# Nanobody swaps against 6-carboxy-5,6,7,8-tetrahydropterin synthase

How can a binder grip a surface whose small alanines offer little to hold and whose long arginines carry positive charge? That is the problem at this largely helical site on bacterial 6-carboxy-5,6,7,8-tetrahydropterin synthase. All structures and outcomes here come from a prediction model, and none was measured.

Target sequence: MYAVAVEREFIARHALGGDAPAAEQAPHAHAYRVECRVSGPRLDGQGYLVDLDRLAAALEAAIAGLRDRLLNELAEFRGVNPSLEHLARVVCARVRASGTVPEGCRLAVTAWESRQAWASFAEDG

Starting nanobody: DVQLQESGGGLVQAGGSLRLSCAASGSISDFNFVGWWRQAPGKEREFVARILLGTSIFLADSVKGRFTISIDSAENTLALQMNRLKPEDTAVYYCFALEGSLYWGQGTQVTVSS

Here is the predicted structure of the unmutated complex.
């Protein structure tokens, strides 16, 4: 299995619902890091798994609408807590929609809101 | 929220052409990306084509040379010109757009008869 990844960082805001402490229920900012990883068994005729410039552009497009936004207000987060797990899923779906990931490749998005804690969402190709 | 509505689907003979349109409720040329996916009966969704940041076009290998994707700024629509259609192109075609969030249309049926 070959794998390649691109990463981006961004700031966005969220408010947590349910059992969260009162301070977390008000909108507040987080610095997020996201890794977009593509893996698969075959390279193209040029020896690439996926065009990394195209993958980076797709990731940038996926997060551009998240920057400085309140995640709770975005359509993809309507009706769900904007948890790190849901953020990973939303970014994964946006990158997948771009068509950049070849058929037969796995796409995995990992998101961090701190140095130690992450969540991931993956789709097989 | 962005609303997307596809039109232009229908029944066509193999070798024929169709032009799909997707009307959007925002300025489509300003969207992060717009494009088309399709789903044949009993199959997974399949990427067809997209435009990234209004200028960067990418097409699936299966449609290269036959399909053209474009934005009509005057009509505020995304178009998919489909030429030399094959029975394998039979599917529901979905428009999608990324503008703040990812939005999908309801789909339009394309049927290519042999």
């Amino acid at each position: 299995m070959y794998a390649v990844a691109v990463e981006r960082e961004f700031i966005a805001r969220h408010a947590l619902g349910g059992d969260a402490p009162a301070a977390e229920q008000a909108p507040h900012a987080h610095a997020y890091r996201v890794e977009c990883r593509v893996s698969g068994p075959r390279l193209d005729g040029q020896g690439y798994l996926v065009d990394l410039d195209r993958l980076a552009a797709a990731l940038e497009a996926a997060i551009a609408g998240l920057r400085d936004r309140l995640l709770n207000e975005l359509a993809e987060f309507r009706g769900v807590n904007p948890s790190l797990e849901h953020l990973a899923r939303v970014v994964c779906a946006r990158v997948r929609a771009s068509g950049t990931v070849p058929e037969g490749c796995r796409l995995a998005v990992t998101a961090w809101e701190s140095r130690q804690a992450w969540a991931s969402f993956a789709e097989d190709g | 929220d962005v609303q997307l509505q596809e039109s232009g689907g229908g029944l066509v003979q193999a070798g024929g052409s169709l032009r799909l349109s997707c009307a959007a409720s925002g300025s489509i040329s300003d969207f992060n990306f717009v494009g088309w996916w399709r789903q044949a009966p009993g199959k997974e969704r399949e990427f067809v084509a997209r435009i990234l940041l209004g200028t960067s076009i990418f097409l699936a290998d299966s449609v290269k040379g036959r399909f053209t994707i474009s934005i009509d700024s005057a009509e505020n629509t995304l178009a998919l010109q489909m030429n030399r259609l094959k029975p394998e192109d039979t599917a529901v075609y979905y428009c999608f757009a990324l503008e703040g969030s990812l939005y999908w249309g309801q789909g339009t049926q394309v049927t290519v008869s042999s």

Numbering runs sequentially along each chain, without an antibody scheme. The nanobody's F33, W37, F96 and L102 gather around target A97, while its CDR3 loop reaches target A75, E76 and R94. Every swap is in the nanobody, and each variant is compared with the parent sequence, the best design so far.

## L52K

What happens when CDR2's leucine 52 becomes lysine?

Prediction: Binding is predicted to diminish sharply. Binder L52 rests on target A57, but the variant has no reliable pose. A long, positive side chain may be poorly suited to a nonpolar spot near target R54.

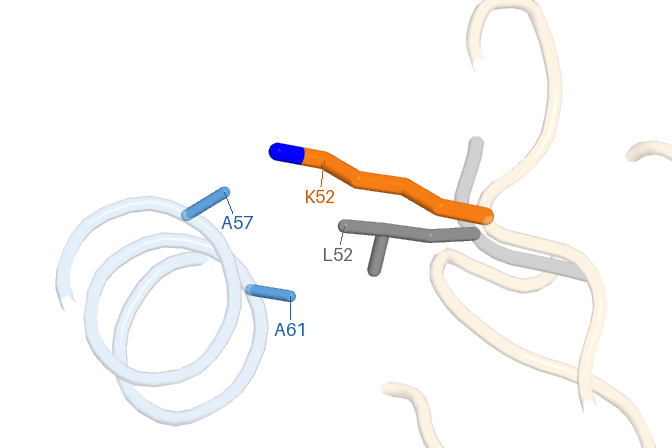
L52K overlaid on the parent pose near target A57 and A61, with the old side chain gray, the new one orange and the target blue. The close-ups each come from a single predicted structure, whose polar contacts are dashed; a bond that most other predictions lack is treated as absent in the text.

## L98W/G100V

How does CDR3 respond to tryptophan at 98 and valine at 100?

Prediction: Predicted affinity decreases greatly. In the parent, binder L98 lies against target A61 and R94, and binder G100's backbone hydrogen-bonds to that arginine. The model cannot confidently place the variant. Crowding is plausible, but either swap could be responsible.

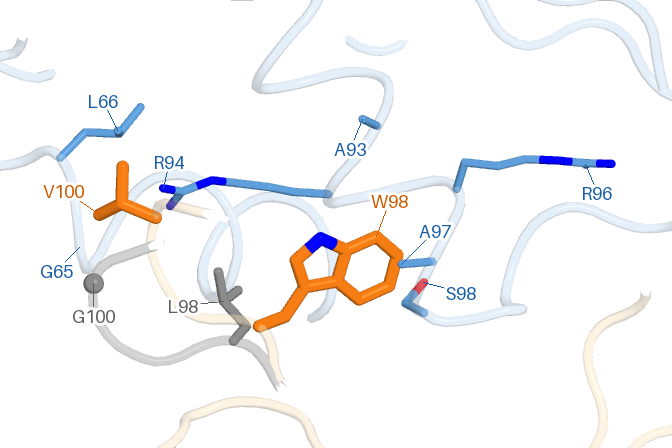
L98W/G100V overlaid on the parent pose near target R94 and A97.

## F58L/L102F

What if leucine and phenylalanine trade places between CDR2 and CDR3?

Prediction: The variant is far less likely to bind, by the model, and has no dependable pose. Binder F58 covers target R54 and G99. Binder L102 touches target R94 and A97 and makes a backbone hydrogen bond to target E76. Both positions stay hydrophobic, so shape may matter.

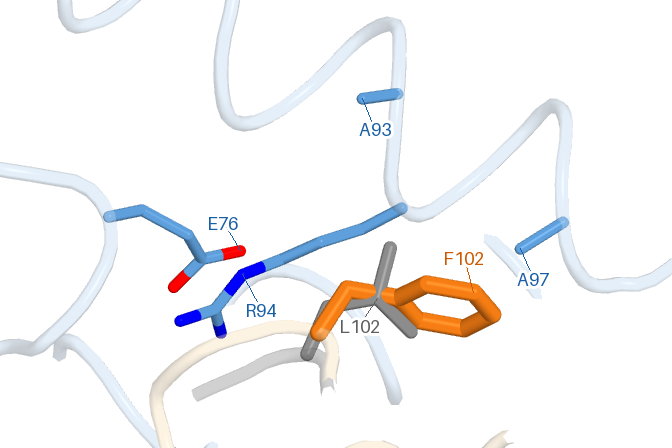
L102F overlaid on the parent pose near target E76, R94 and A97.

## F96P/L102S

What do proline at 96 and serine at 102 do to CDR3?

Prediction: Predicted binding is heavily reduced, and the pose becomes uncertain. Both original side chains touch target A97. Shrinking them removes nonpolar surface, and proline may also distort the strand leading into the loop.

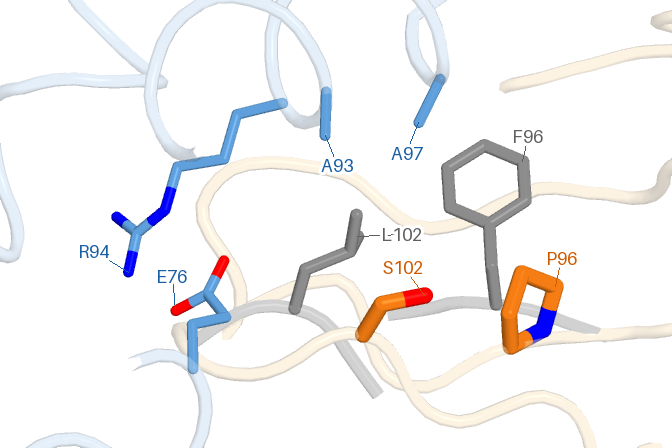
F96P/L102S overlaid on the parent pose near target A93, R94 and A97.

## L52T

How does threonine fare at position 52?

Prediction: Predicted binding is essentially unchanged, and the parent stays. Binder T52 has no lasting target contact, binder F33 leaves target A97, and binder S101 stops packing against target A75. Perhaps in compensation, binder R50 no longer sits close to the like-charged target R54. Leucine's contact with target A57 seems dispensable, suggesting that lysine's trouble is its charge or length.

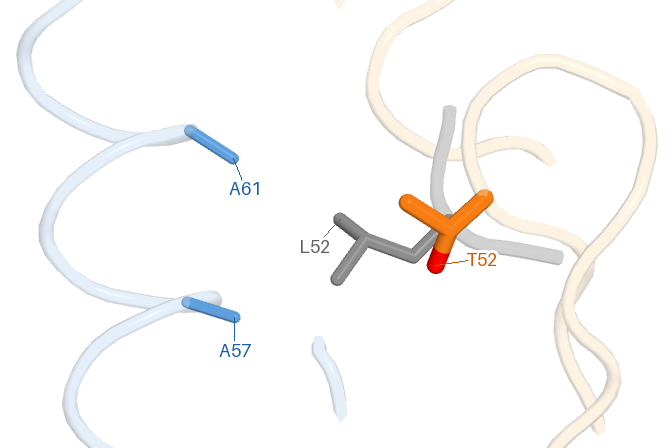
L52T beside target A57 and A61.

## L102Y

What is the effect of tyrosine at CDR3 position 102?

Prediction: This swap is predicted to impair binding severely. Leucine fits against target R94 and A97, whereas tyrosine yields no trustworthy pose. A rigid ring may not fit there while preserving the backbone bond to target E76.

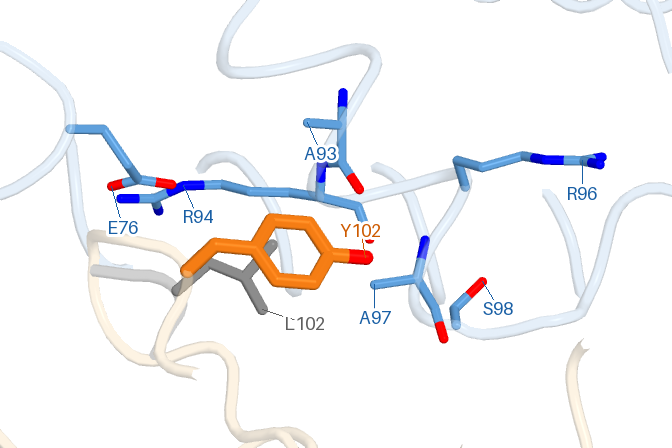
L102Y overlaid on the parent pose near target E76, R94 and A97.

## N32F/F96W

What follows from phenylalanine at CDR1 position 32 and tryptophan at 96?

Prediction: Predicted affinity falls steeply. Binder N32 only grazes target A61 and A64, while binder F96 sits on target A97. With both enlarged, the model finds no convincing arrangement, perhaps because extra bulk holds the surfaces apart.

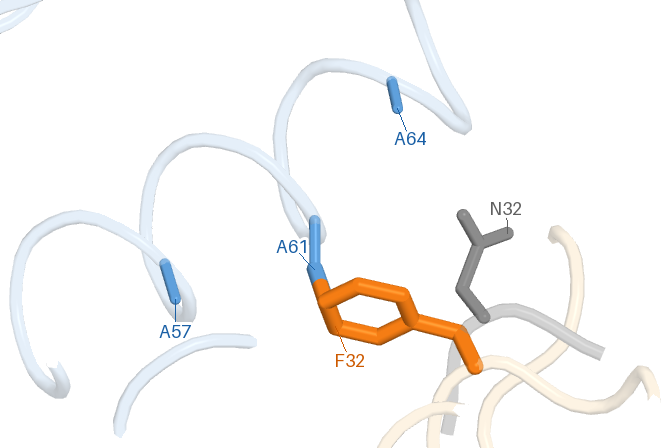
N32F beside target A57, A61 and A64.

## R50S/L98N

How do serine at CDR2 position 50 and asparagine at 98 affect binding?

Prediction: The pair is predicted to diminish binding. Binder S50 keeps arginine's hydrogen bond to the backbone of target S98 and removes the like-charge pairing with target R54, but no longer packs on that serine. Binder N98 hydrogen-bonds to target R94 and retains packing there, while losing target A61.

Elsewhere, binder L52 gains target A58 and S98, binder L53 reaches target A61, and binder F58 loses target G99. These gains apparently fail to repay the losses.

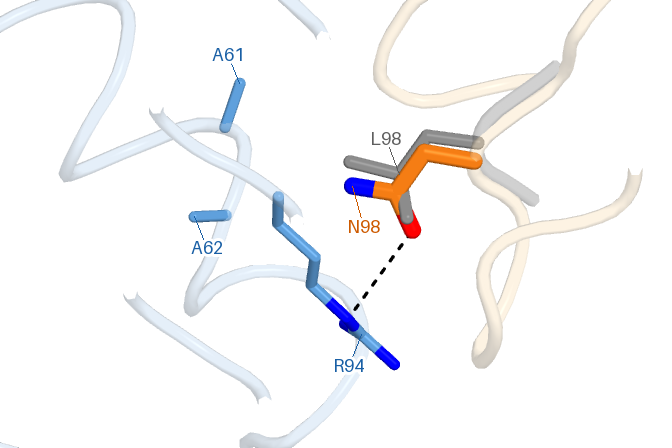
L98N beside target A61, A62 and R94.

## R50F/L98F

And with phenylalanine at both 50 and 98?

Prediction: Predicted binding is greatly reduced, with no well-defined pose. Phenylalanine cannot replace binder R50's hydrogen bond to target S98, and it may fit poorly where binder L98 meets target A61 and R94. The two effects cannot be separated.

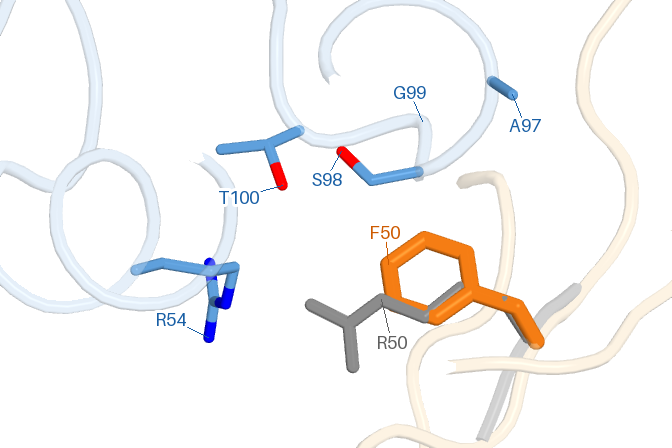
R50F overlaid on the parent pose near target R54, S98 and G99.

## S101G/L102K

What happens with glycine at 101 and lysine at 102?

Prediction: By the model, this variant is much less likely to bind, and its placement is unresolved. Glycine lacks the hydroxyl of binder S101, which hydrogen-bonds to target E76 and the backbone of target A75. Lysine brings positive charge to leucine's place beside target R94. Either could unsettle the loop.

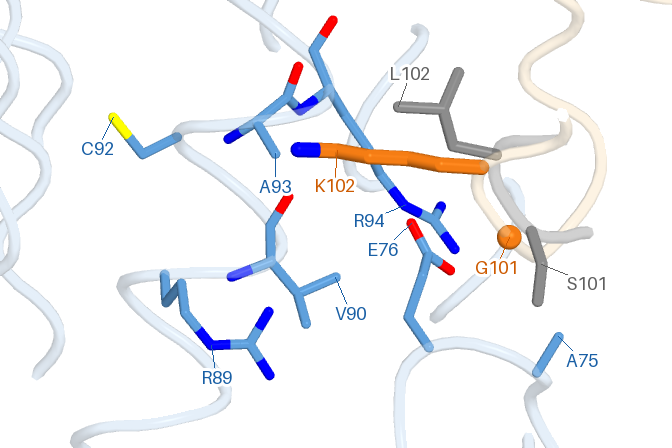
S101G/L102K overlaid on the parent pose near target A75, E76 and R94.

## S101T

What does one added methyl group do at 101?

Prediction: It is predicted to impair binding strongly, and no secure pose emerges. Threonine keeps a hydroxyl, but its branch may prevent the geometry that serine uses to bond with target A75 and E76.

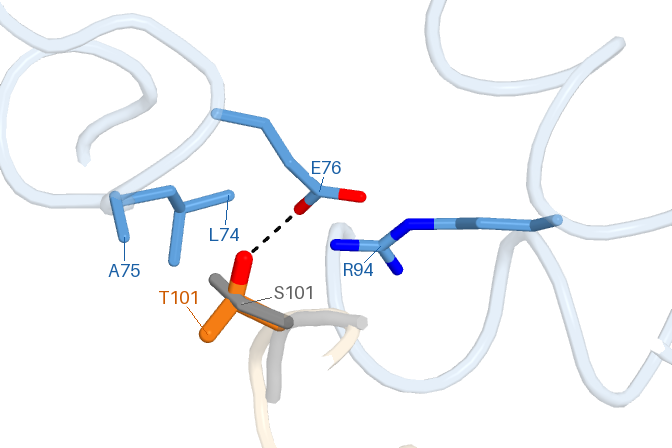
S101T beside target L74, A75, E76 and R94.

## F33W

How does tryptophan compare with phenylalanine at CDR1 position 33?

Prediction: Predicted affinity decreases sharply. Binder F33 spans target A61, A97 and S98, but the tryptophan variant cannot be positioned reliably. The double ring may be too large for that space.

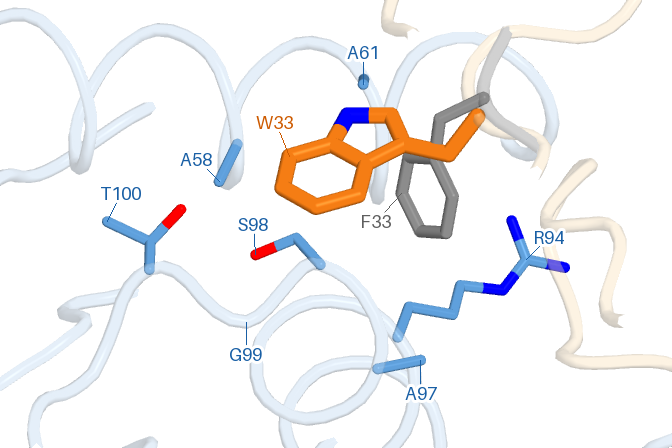
F33W overlaid on the parent pose near target A61, A97 and S98.

## L98I

What if leucine 98 becomes its isomer, isoleucine?

Prediction: Predicted binding is much reduced. Binder I98 keeps target R94 but loses target A61. Binder F33, R50 and L52 also lose packing against target A97, S98 and A57, respectively, though binder F33 gains target A58 and binder S101 gains packing on target E76. Moving the branch seems to shift the fit across the interface.

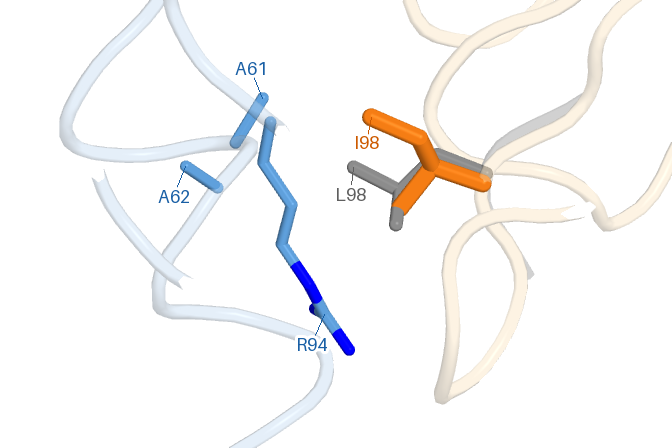
L98I beside target A61, A62 and R94.

## F33E/S101T

What comes of glutamate at 33 together with threonine at 101?

Prediction: Predicted affinity decreases, and the nanobody adopts a different pose. Binder E33 trades phenylalanine's packing for a salt bridge with target R67, close to the like-charged target D68. Binder T101 hydrogen-bonds to target R115 instead of A75 and E76. These new contacts say little about the original site.

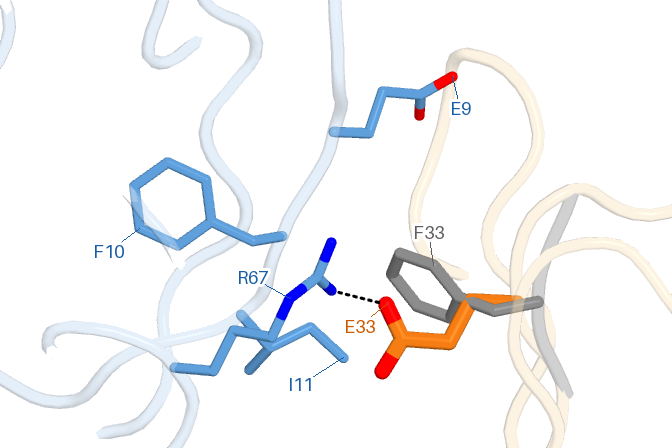
F33E near target E9, F10, I11 and R67, with the old binder laid onto the new pose.

## G100D

What happens when CDR3's glycine 100 becomes aspartate?

Prediction: The swap is predicted to boost binding, and this variant becomes the parent sequence. Binder D100 keeps the backbone hydrogen bond to target R94, adds a salt bridge with target R69 and packs against target L74. Binder S101 also gains packing on target E76. A short acid seems to suit this positive edge while preserving the loop's hold.

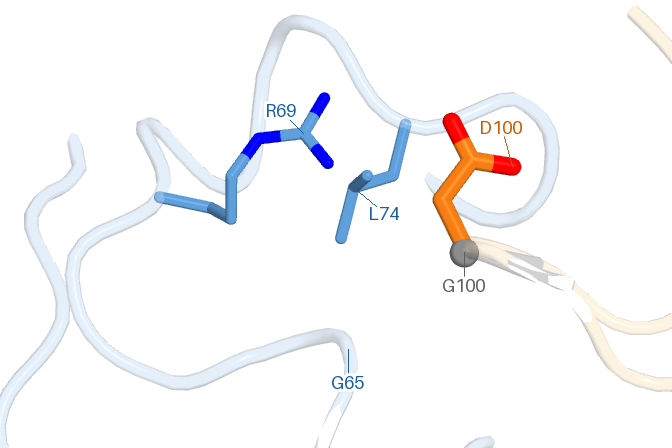
G100D beside target G65, R69 and L74.

## F33K/R50K

How do lysines at 33 and 50 fare?

Prediction: They are predicted to diminish binding greatly, leaving the pose in doubt. One replaces the ring lying on target A61 and A97 with a charge. The other has fewer ways than arginine to hydrogen-bond with target S98. Either may contribute.

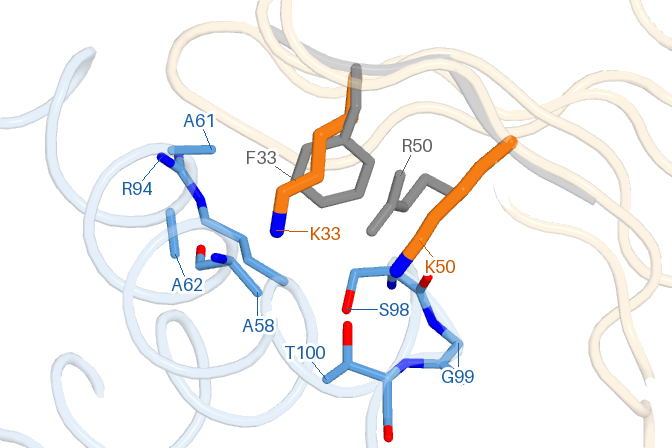
F33K/R50K overlaid on the parent pose near target A61, S98 and G99.

## S56D/E99A

What about aspartate at CDR2 position 56 with alanine at CDR3 position 99?

Prediction: Predicted binding is improved, and both swaps join G100D in the parent sequence. Binder position 56 has no persistent target contact before or after. Binder E99 only brushes target G65, and alanine makes no stable contact. The contacts do not explain the gain, and neither swap can be credited alone.

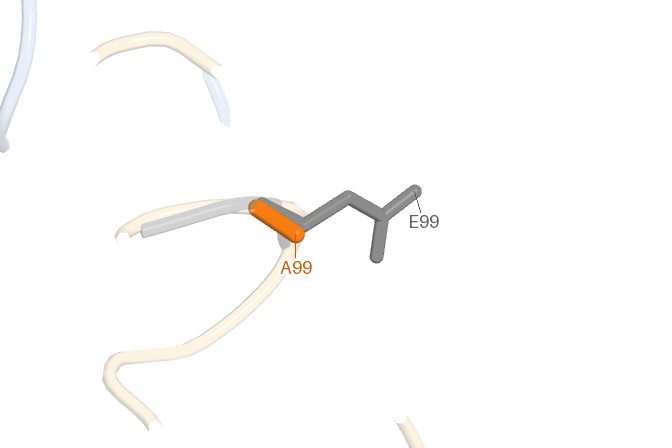
E99A, with no target residue close enough to be drawn.

## L98F/L102F

What is the effect of phenylalanine at both 98 and 102?

Prediction: The model rates this variant far less likely to bind and settles on no clear pose. Binder L98 meets target A61 and R94, and binder L102 now meets target A93, R94 and A97. Flat rings may be unable to reproduce the leucines' fit around the arginine.

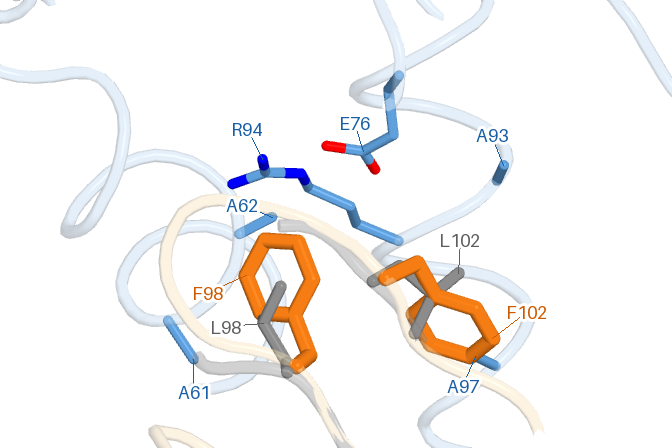
L98F/L102F overlaid on the parent pose near target A61, R94 and A97.

## What the target wants

The best design carries S56D/E99A/G100D. It is far more likely to bind than the start, by the model, and its interface is confidently predicted.

Final nanobody: DVQLQESGGGLVQAGGSLRLSCAASGSISDFNFVGWWRQAPGKEREFVARILLGTDIFLADSVKGRFTISIDSAENTLALQMNRLKPEDTAVYYCFALADSLYWGQGTQVTVSS

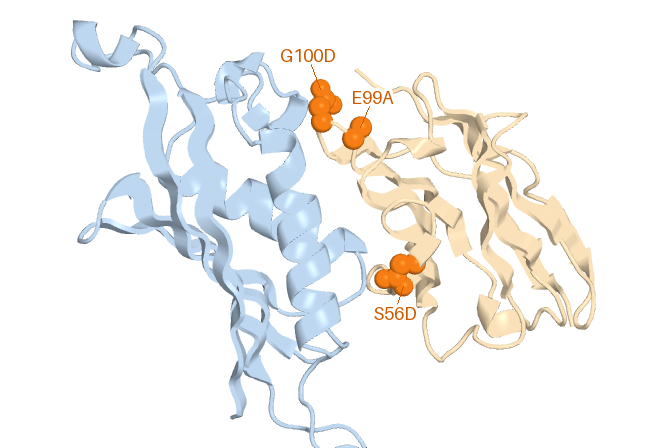
The final complex, with the target pale blue, the binder pale orange and side chains that differ from the start as orange spheres.

The predictions favor keeping a closely fitted nonpolar core: phenylalanine at binder 33 and leucines at 98 and 102, against target A61, R94 and A97. Binder W37, F47, F58 and F96 extend that surface and R50 bonds to target S98, though no single swap tests them.

At the polar edge, the model favors serine at binder 101 for target A75 and E76, and aspartate at binder 100. That aspartate's salt bridge to target R69 is absent from the final model, while its packing on target L74 and backbone bond to target R94 persist. Binder D56 and A99 are favored as a pair, and position 52 tolerates threonine.

The predictions argue against larger rings at binder 33 and 102, branching next to the backbone at 98 and 101, and lysine at 52. Variants that put charges into the nonpolar core also fare poorly, although each carries a second swap.